# Fitting a nanobody to arsenate reductase

This site on arsenate reductase from a Porticoccaceae bacterium poses a mixed chemical problem. Its helices offer nonpolar side chains next to polar amides, while the nearby C-terminal tail is flexible and positively charged. A binder has to cover the greasy parts without leaving polar groups stranded from water and from hydrogen-bond partners.

Target sequence: MDYIYGIKTCDKVKKAVSWLQNNGVEYQYVDLRSKTFDNSKVDDWLRQVGSEQLLNKKSRTWRNLDESITSNIQDSHILSLLVEYPTLIKRPILESSDKLIIDFDEEKYLTFYTKKR

Starting nanobody (VHH): QVQLVESGGGLVQPGGRLRLSCAASGFTFSTYVMQWYRQSPGTERELVAAILPKGGAADYGDSVKGRFTISRDNAKTTVYLEMNSLKPEDTATYYCSAQNNYEQYWGRGTQVTVSS

In silico complex, binder last:
Amino acid sequence: MDYIYGIKTCDKVKKAVSWLQNNGVEYQYVDLRSKTFDNSKVDDWLRQVGSEQLLNKKSRTWRNLDESITSNIQDSHILSLLVEYPTLIKRPILESSDKLIIDFDEEKYLTFYTKKR
Amino acid sequence: QVQLVESGGGLVQPGGRLRLSCAASGFTFSTYVMQWYRQSPGTERELVAAILPKGGAADYGDSVKGRFTISRDNAKTTVYLEMNSLKPEDTATYYCSAQNNYEQYWGRGTQVTVSS
Repeated sequence: MDYIYGIKTCDKVKKAVSWLQNNGVEYQYVDLRSKTFDNSKVDDWLRQVGSEQLLNKKSRTWRNLDESITSNIQDSHILSLLVEYPTLIKRPILESSDKLIIDFDEEKYLTFYTKKR
Repeated sequence: QVQLVESGGGLVQPGGRLRLSCAASGFTFSTYVMQWYRQSPGTERELVAAILPKGGAADYGDSVKGRFTISRDNAKTTVYLEMNSLKPEDTATYYCSAQNNYEQYWGRGTQVTVSS
């Protein structure tokens, strides 16, 4: 089972879901703000891809954070920040088995589903 | 019982064309990614082309892009590879493959030889 993680009002998340549906790919949507979302997933993603790949520094949430937080951010604090502010997570996240694709890119999605896995 | 049967291979001159077919049975064809691989002696199999379950999107290996076209007919449970502007380096055994998250099936292959 493949999973798409995101926030349903996000345009890139809508585009990713539409792409999967239009191409006949089976998936399950998981909302990052759901009360049932397992935040240990965020820790797993950080370990797998690192903070540079996962942290959305272009978000309004990032721009509104106190400069003392953003100028002194360290890896040990990034997990709690992403858990507190899910809009800081780059989205969508496609998870298939043990592989992740961060952000929606039509060419990356096509390559992922057409290559031998 | 899953079967993938390739046909349409043969001997062709450089610059020529061939059309490969792969007839599938024994599985739900319309939910699988269909692929063509090729292998020359002493090399690993390489992906040539792949097409998503609904047939709207396809991808190609760099060396065949613009020359080869993959297509599928879900009603006939068949995938095709149209091969144009063939080159000697396209000489290989071509294999049909079907893949989802759980399984990958293979055909026996069909030989394509491009003589120089």

Numbering runs sequentially along each chain, without an antibody numbering scheme. All structures and effects described here come from computation rather than measurement.

At the start, the binder's CDR2 lies against the target's helices, with L52 touching target W19, N23, L110, Y113 and T114. CDR3 reaches target M1, D2 and R117. Each variant is compared with the baseline, meaning the best design so far.

## 1. A57G and N101F

With A57G and N101F, predicted binding drops. Binder N101 hydrogen-bonds to target D2 and R117, which phenylalanine cannot do, while A57 only grazes target N23 and L110. The variant has no reliable pose, so the lost polar partner is only a plausible cause, and the baseline stands.

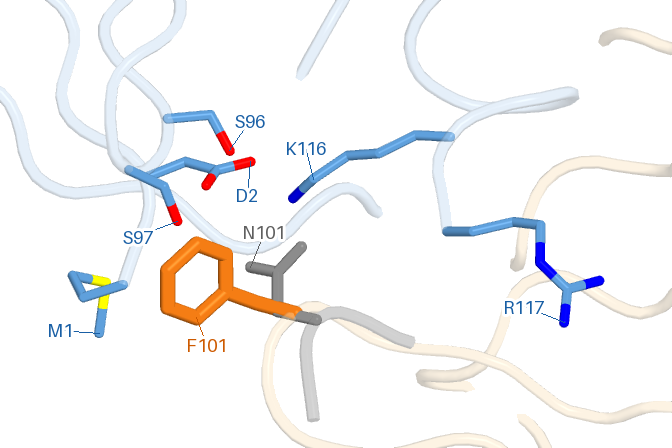
N101F near target D2 and R117, with the old side chain gray, the new one orange and target residues blue. Throughout, dashed lines are the polar contacts of just the one model drawn; the text follows the consensus of the predictions, so the two can differ.

## 2. K54T and Q99Y

The K54T and Q99Y pair is predicted to enhance affinity greatly. In CDR2, T54 trades lysine's hydrogen bond to the target Q21 backbone for one to the N22 backbone, and adds a backbone-to-backbone bond with N23. In CDR3, Q99 hardly reaches the tail, whereas Y99 rests against target K115 and K116 and bonds to the K115 backbone. Either improved fit could account for the gain, and both substitutions enter the baseline.

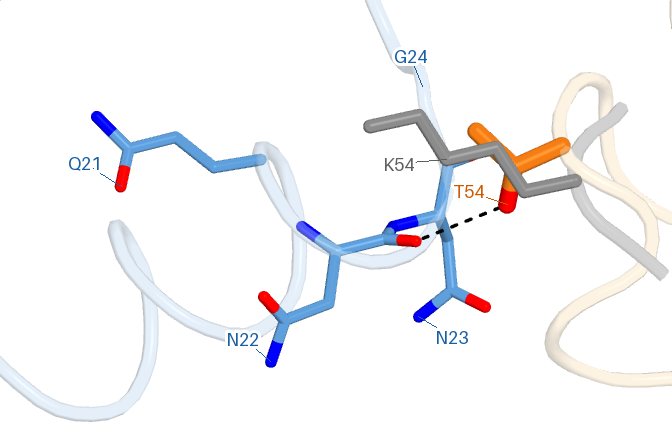
K54T beside target Q21, N22, N23 and G24.

## 3. T54V and D59N

It would seem that T54V with D59N leaves predicted affinity lower. Valine has threonine's shape without its hydroxyl, and binder position 54 loses its hydrogen bonds to target N22 and N23. N59 gains a bond to target T114 but leaves L110. Either change could be responsible, and neither is kept.

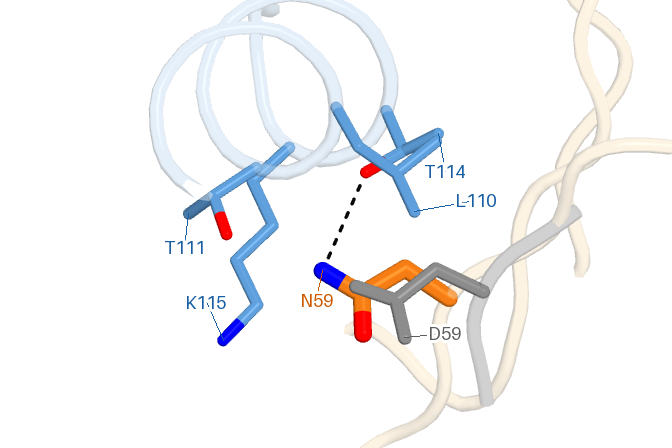
D59N beside target L110, T111, T114 and K115.

## 4. Y102F

For Y102F, the computed verdict on binding is much worse. Binder Y102 hydrogen-bonds to target D2 and the backbones of M1 and S97, while F102 holds no lasting contact. Since only the hydroxyl is removed, it probably anchors this part of CDR3 in the current pose.

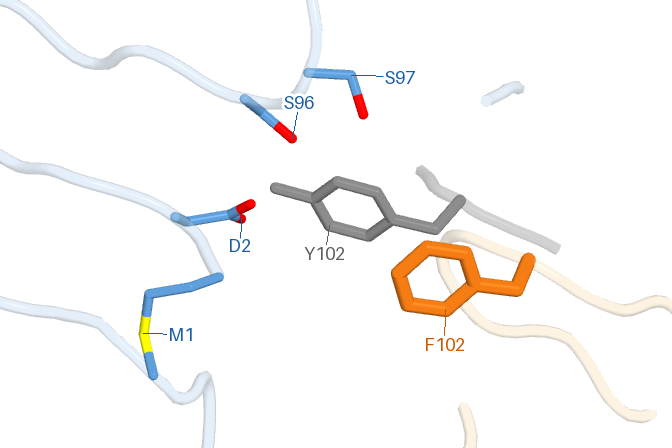
Y102F near target M1, D2, S96 and S97.

## 5. L52I

L52I probably makes a much worse binder, going by the prediction. Binder L52 sits among target W19, N23, L110, Y113 and T114, and the isoleucine version cannot be placed with confidence. The two are equally large and similarly greasy, so branching next to the backbone may be what spoils the fit.

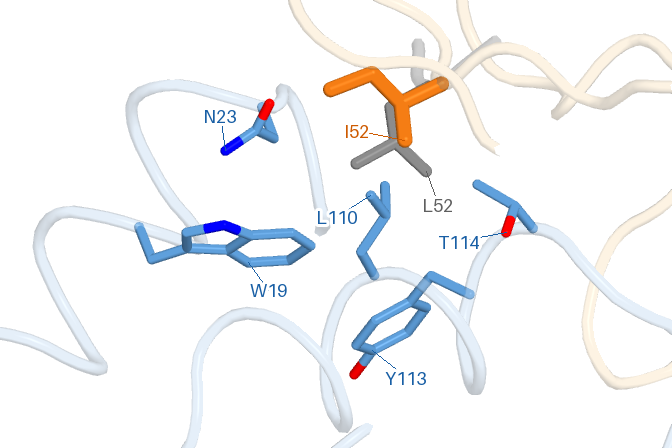
L52I among target W19, N23, L110, Y113 and T114.

## 6. Y102E and Q104M

Given Y102E and Q104M, modelled binding falls. Binder E102 keeps none of the tyrosine's contacts, and its charge may be unwelcome near target D2. M104 still touches target K116 but cannot retain glutamine's hydrogen bond to it. New bonds elsewhere apparently do not compensate, so the baseline stays.

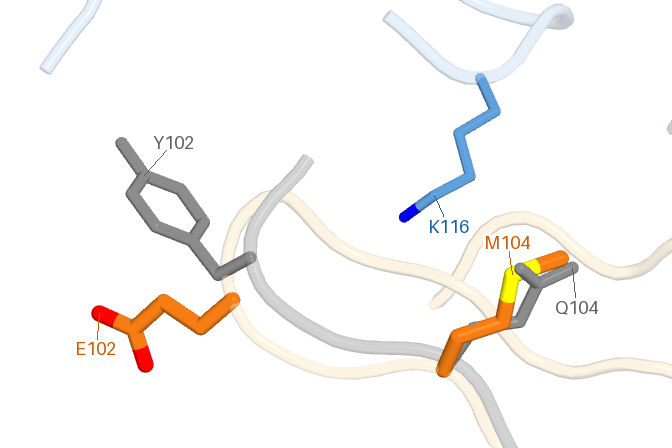
Y102E and Q104M with target K116, the old binder laid onto the new pose.

## 7. L52I and G56D

Combining L52I with G56D is predicted to reduce affinity sharply, and no dependable pose emerges. Binder G56 lies at the edge of target N23. Because L52I does similar damage alone, this says little about aspartate at 56, except that it offers no rescue.

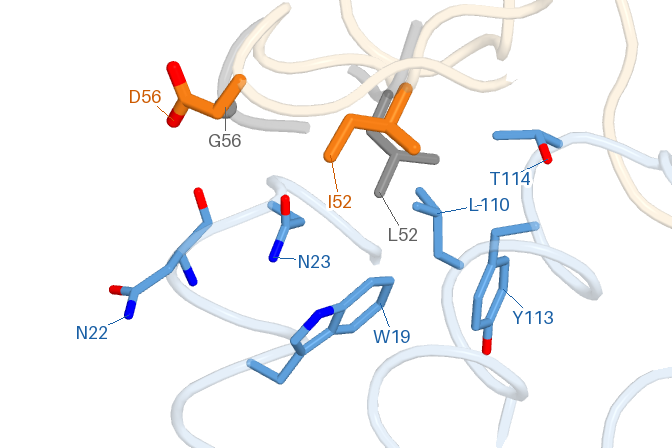
L52I and G56D near target W19, N22, N23, L110, Y113 and T114.

## 8. G56K

G56K appears to leave computed affinity higher. Where glycine only brushes target N23, lysine reaches out and hydrogen-bonds to N22. That long donor seems to outweigh the loss of a bond between the binder's A57 backbone and target N23. K56 joins the baseline.

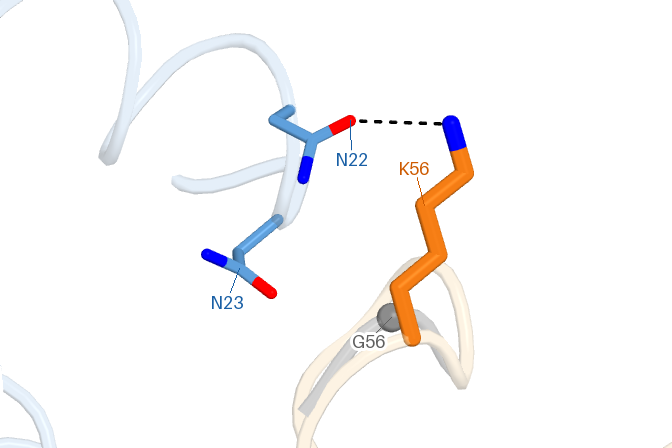
G56K beside target N22 and N23.

## 9. D59E

With D59E, the predicted binding verdict is about steady. Glutamate preserves the binder's packing against target L110 and T114 and extends it to K116. The position seems to tolerate an extra methylene, but the added contact brings no clear benefit, so D59 stays.

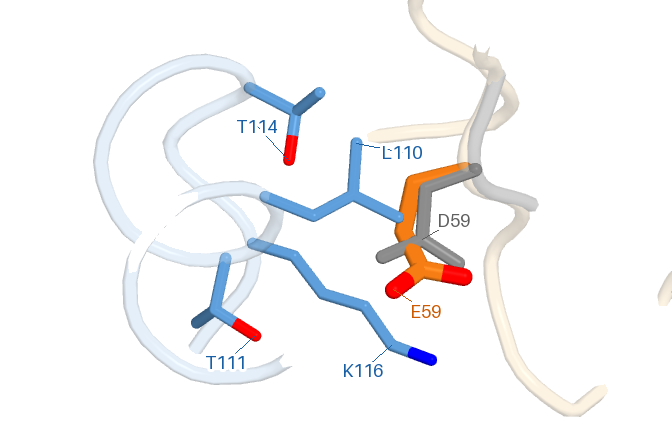
D59E beside target L110, T111, T114 and K116.

## 10. N101K and Q104Y

N101K with Q104Y is likely a worse binder in the model. Binder K101 forms a salt bridge with target D2 and keeps the bond to S96, while Y104 adds one to the R117 backbone. However, packing on target F112 goes, and binder Y102 loses its bond to D2. The salt bridge may simply displace an existing interaction, and the pair is dropped.

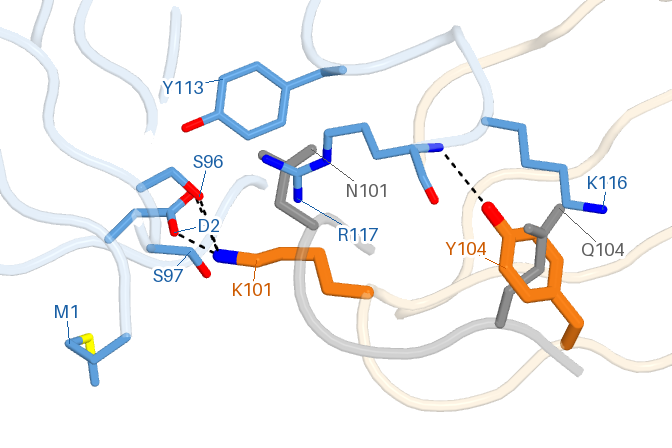
N101K and Q104Y near target D2, S96, K116 and R117.

## 11. L52W and Q104E

Predicted binding plunges with L52W and Q104E. No trustworthy pose remains to show whether binder E104 pairs with target K116, which glutamine touches. Tryptophan may be too bulky for leucine's place between the target helices, though its effect is not isolated.

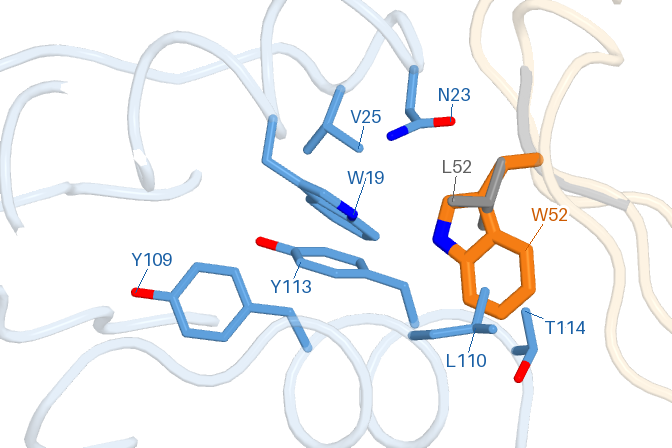
L52W among target W19, N23, L110, Y113 and T114, the variant laid onto the earlier design's pose.

## 12. D59G

D59G is a strongly affinity-reducing change in the prediction. Aspartate lies against target L110 and T114, while glycine scarcely meets T114. The pose shifts, and binder T54, K56 and N101 each lose a hydrogen bond. Given that glutamate is tolerated, a side chain here probably helps seat the binder.

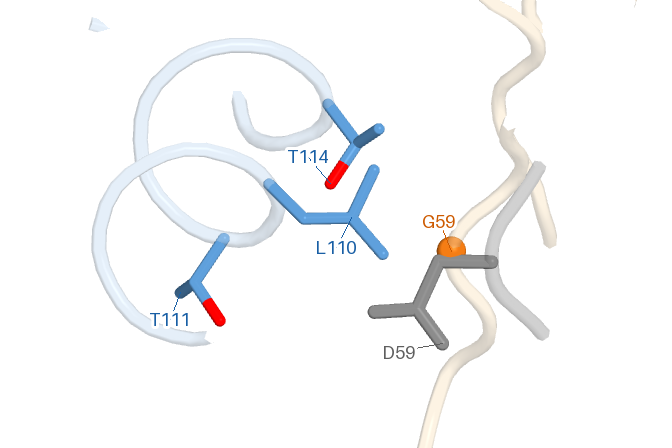
D59G beside target L110, T111 and T114.

## 13. Q35Y and E103D

Q35Y with E103D looks to leave modelled affinity higher. In CDR1, Q35 offers a hydrogen bond to the target T114 backbone, whereas Y35 lies against T114, K115 and R117 and bonds to R117 and the K115 backbone. Binder framework residues Y37 and R45 also engage the tail, while N101 and Y102 give up some contacts.

Position 103 has no stable target contact before or after, so Y35 is the likelier contributor, although it is not tested alone. Both substitutions are carried forward.

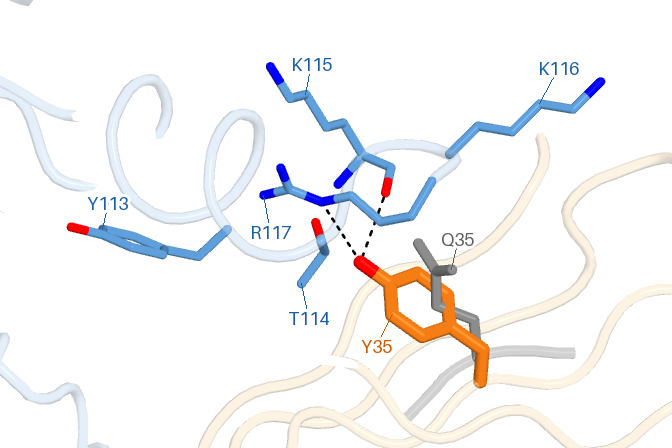
Q35Y beside target T114, K115, K116 and R117.

## 14. Y99F

For Y99F, the expected binding verdict is worse. Both rings lie against target R117, yet binder Y37, R45 and L47 lose contacts with the tail. The hydroxyl may help organize that region indirectly, but the contacts at position 99 do not explain the loss.

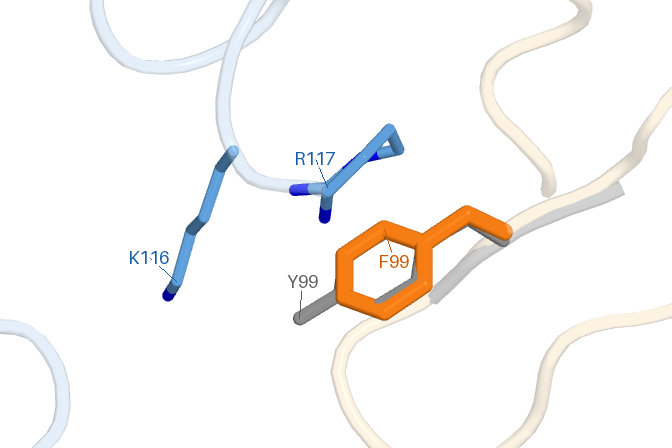
Y99F beside target K116 and R117.

## 15. Y99D

Y99D is also a probable step down in predicted binding. Aspartate trades packing on target R117 for a salt bridge with K115, and binder D59 gains another with K116. Meanwhile, binder Y35 loses its hold on R117 and its bond to the K115 backbone. Exposed charge pairs seem a poor replacement for that tyrosine network.

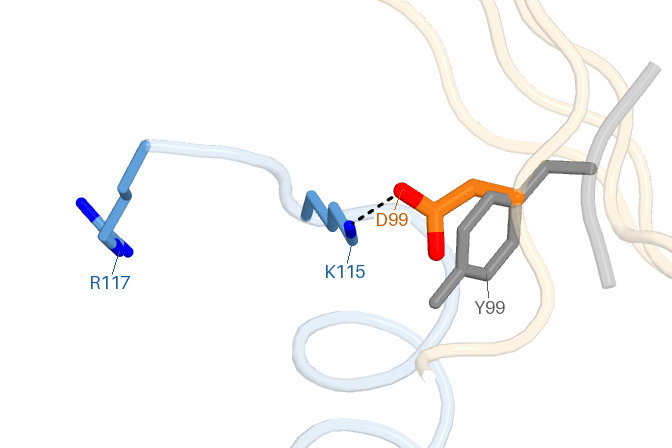
Y99D near target K115 and R117.

## 16. L52M and A58P

With L52M and A58P, computed binding drops steeply. Binder M52 touches the same target residues as leucine, and P58, like alanine, only skims L110, so local contacts do not explain it. Proline's backbone constraint or methionine's flexibility may contribute, and binder Y35 and Y37 lose some of their grip on the tail.

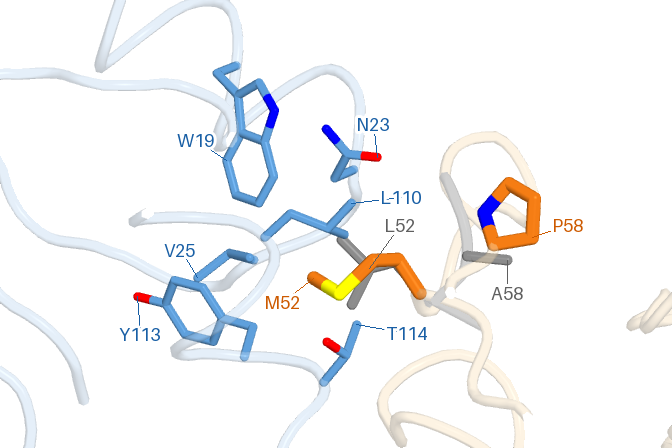
L52M and A58P near target W19, N23, L110, Y113 and T114.

## 17. D59N and Y99H

The D59N and Y99H variant is predicted to reduce affinity. Binder N59 again gains a bond to target T114 while leaving L110. H99 still touches target R117, but binder Y35 lets go of it. This resembles the disruption with Y99D, though D59N may share the blame.

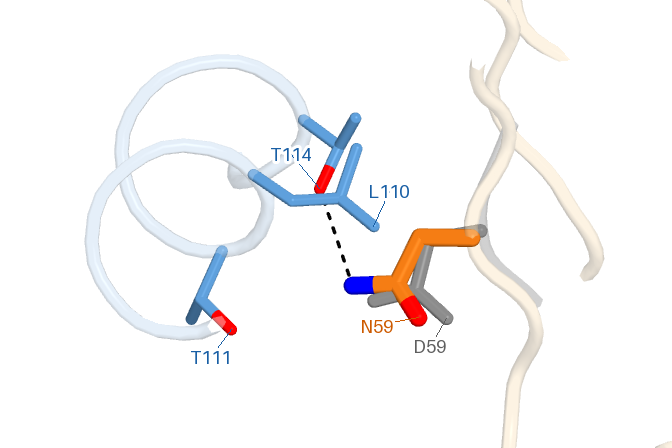
D59N beside target L110, T111 and T114.

## 18. Y35A and T54I

Y35A with T54I would seem to leave predicted affinity far lower. Alanine keeps none of binder Y35's contacts, and the framework's hold on the tail weakens. I54 retains the backbone bond with target N23 but loses the bond to N22. Both sites give up a hydroxyl, and their costs cannot be separated.

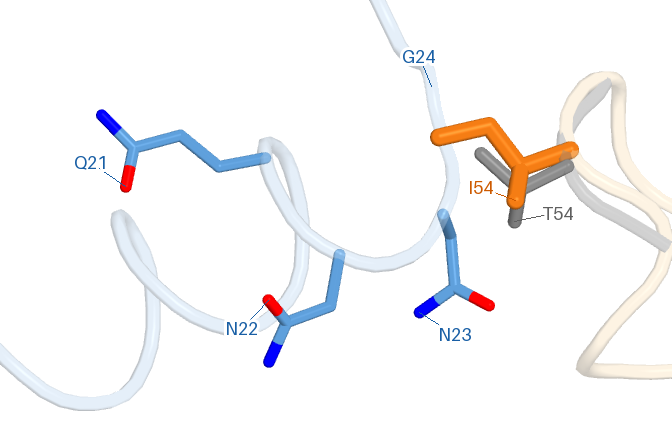
T54I beside target Q21, N22, N23 and G24.

## 19. L52D and A58H

For L52D and A58H, the modelled binding verdict is much worse. The binder adopts a different pose, with D52 making no persistent contact and H58 moving from the fringe of target L110 to target E52. Burying a carboxylate beside target W19 and Y113 would be costly, which may explain the move.

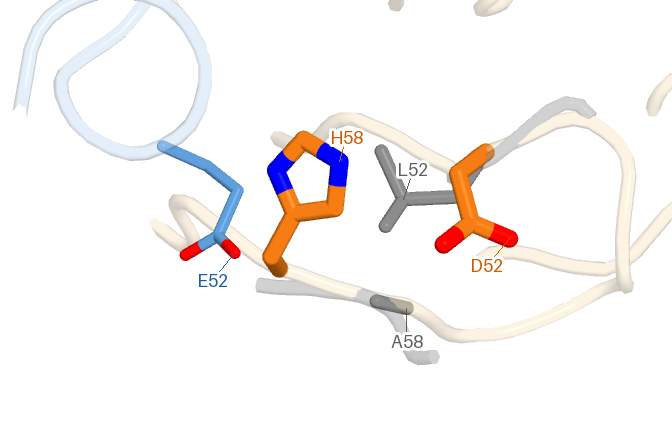
L52D and A58H with target E52, the old binder laid onto the new pose.

## What this target wants

The best design is variant 13, carrying Q35Y, K54T, G56K, Q99Y and E103D. Its interface is modelled confidently, and its predicted binding is far better than that of the starting nanobody.

Final sequence: QVQLVESGGGLVQPGGRLRLSCAASGFTFSTYVMYWYRQSPGTERELVAAILPTGKAADYGDSVKGRFTISRDNAKTTVYLEMNSLKPEDTATYYCSAYNNYDQYWGRGTQVTVSS

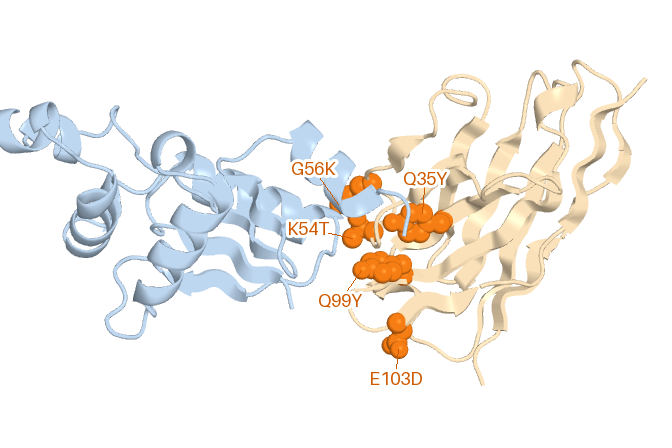
The final complex, with the target pale blue, the binder pale orange and side chains that differ from the start as orange spheres.

At the target's helices, the predictions favor leucine at binder position 52, against target W19, N23, Y113 and T114. Every variant replacing it fares far worse, though only isoleucine is tested alone. Nearby, they favor hydrogen-bond donors toward target N22, with a small threonine at 54 and a long lysine at 56. Position 59 wants a side chain resting on target L110 and T114, and either aspartate or glutamate serves.

At the target's K115 to R117 tail, the predictions favor tyrosines at binder positions 35 and 99, supported by framework Y37, R45 and L47. Aromatic packing combined with hydrogen bonds seems to suit this stretch better than added negative charge. Toward the target's N-terminus, they favor keeping binder N101 and Y102, although the evidence for Y102 comes from before the tail contacts rearrange.

The changes to avoid are reshaping L52, cutting position 59 to glycine, stripping the hydroxyl from Y99 or Y102, and accepting a new salt bridge at the expense of established contacts.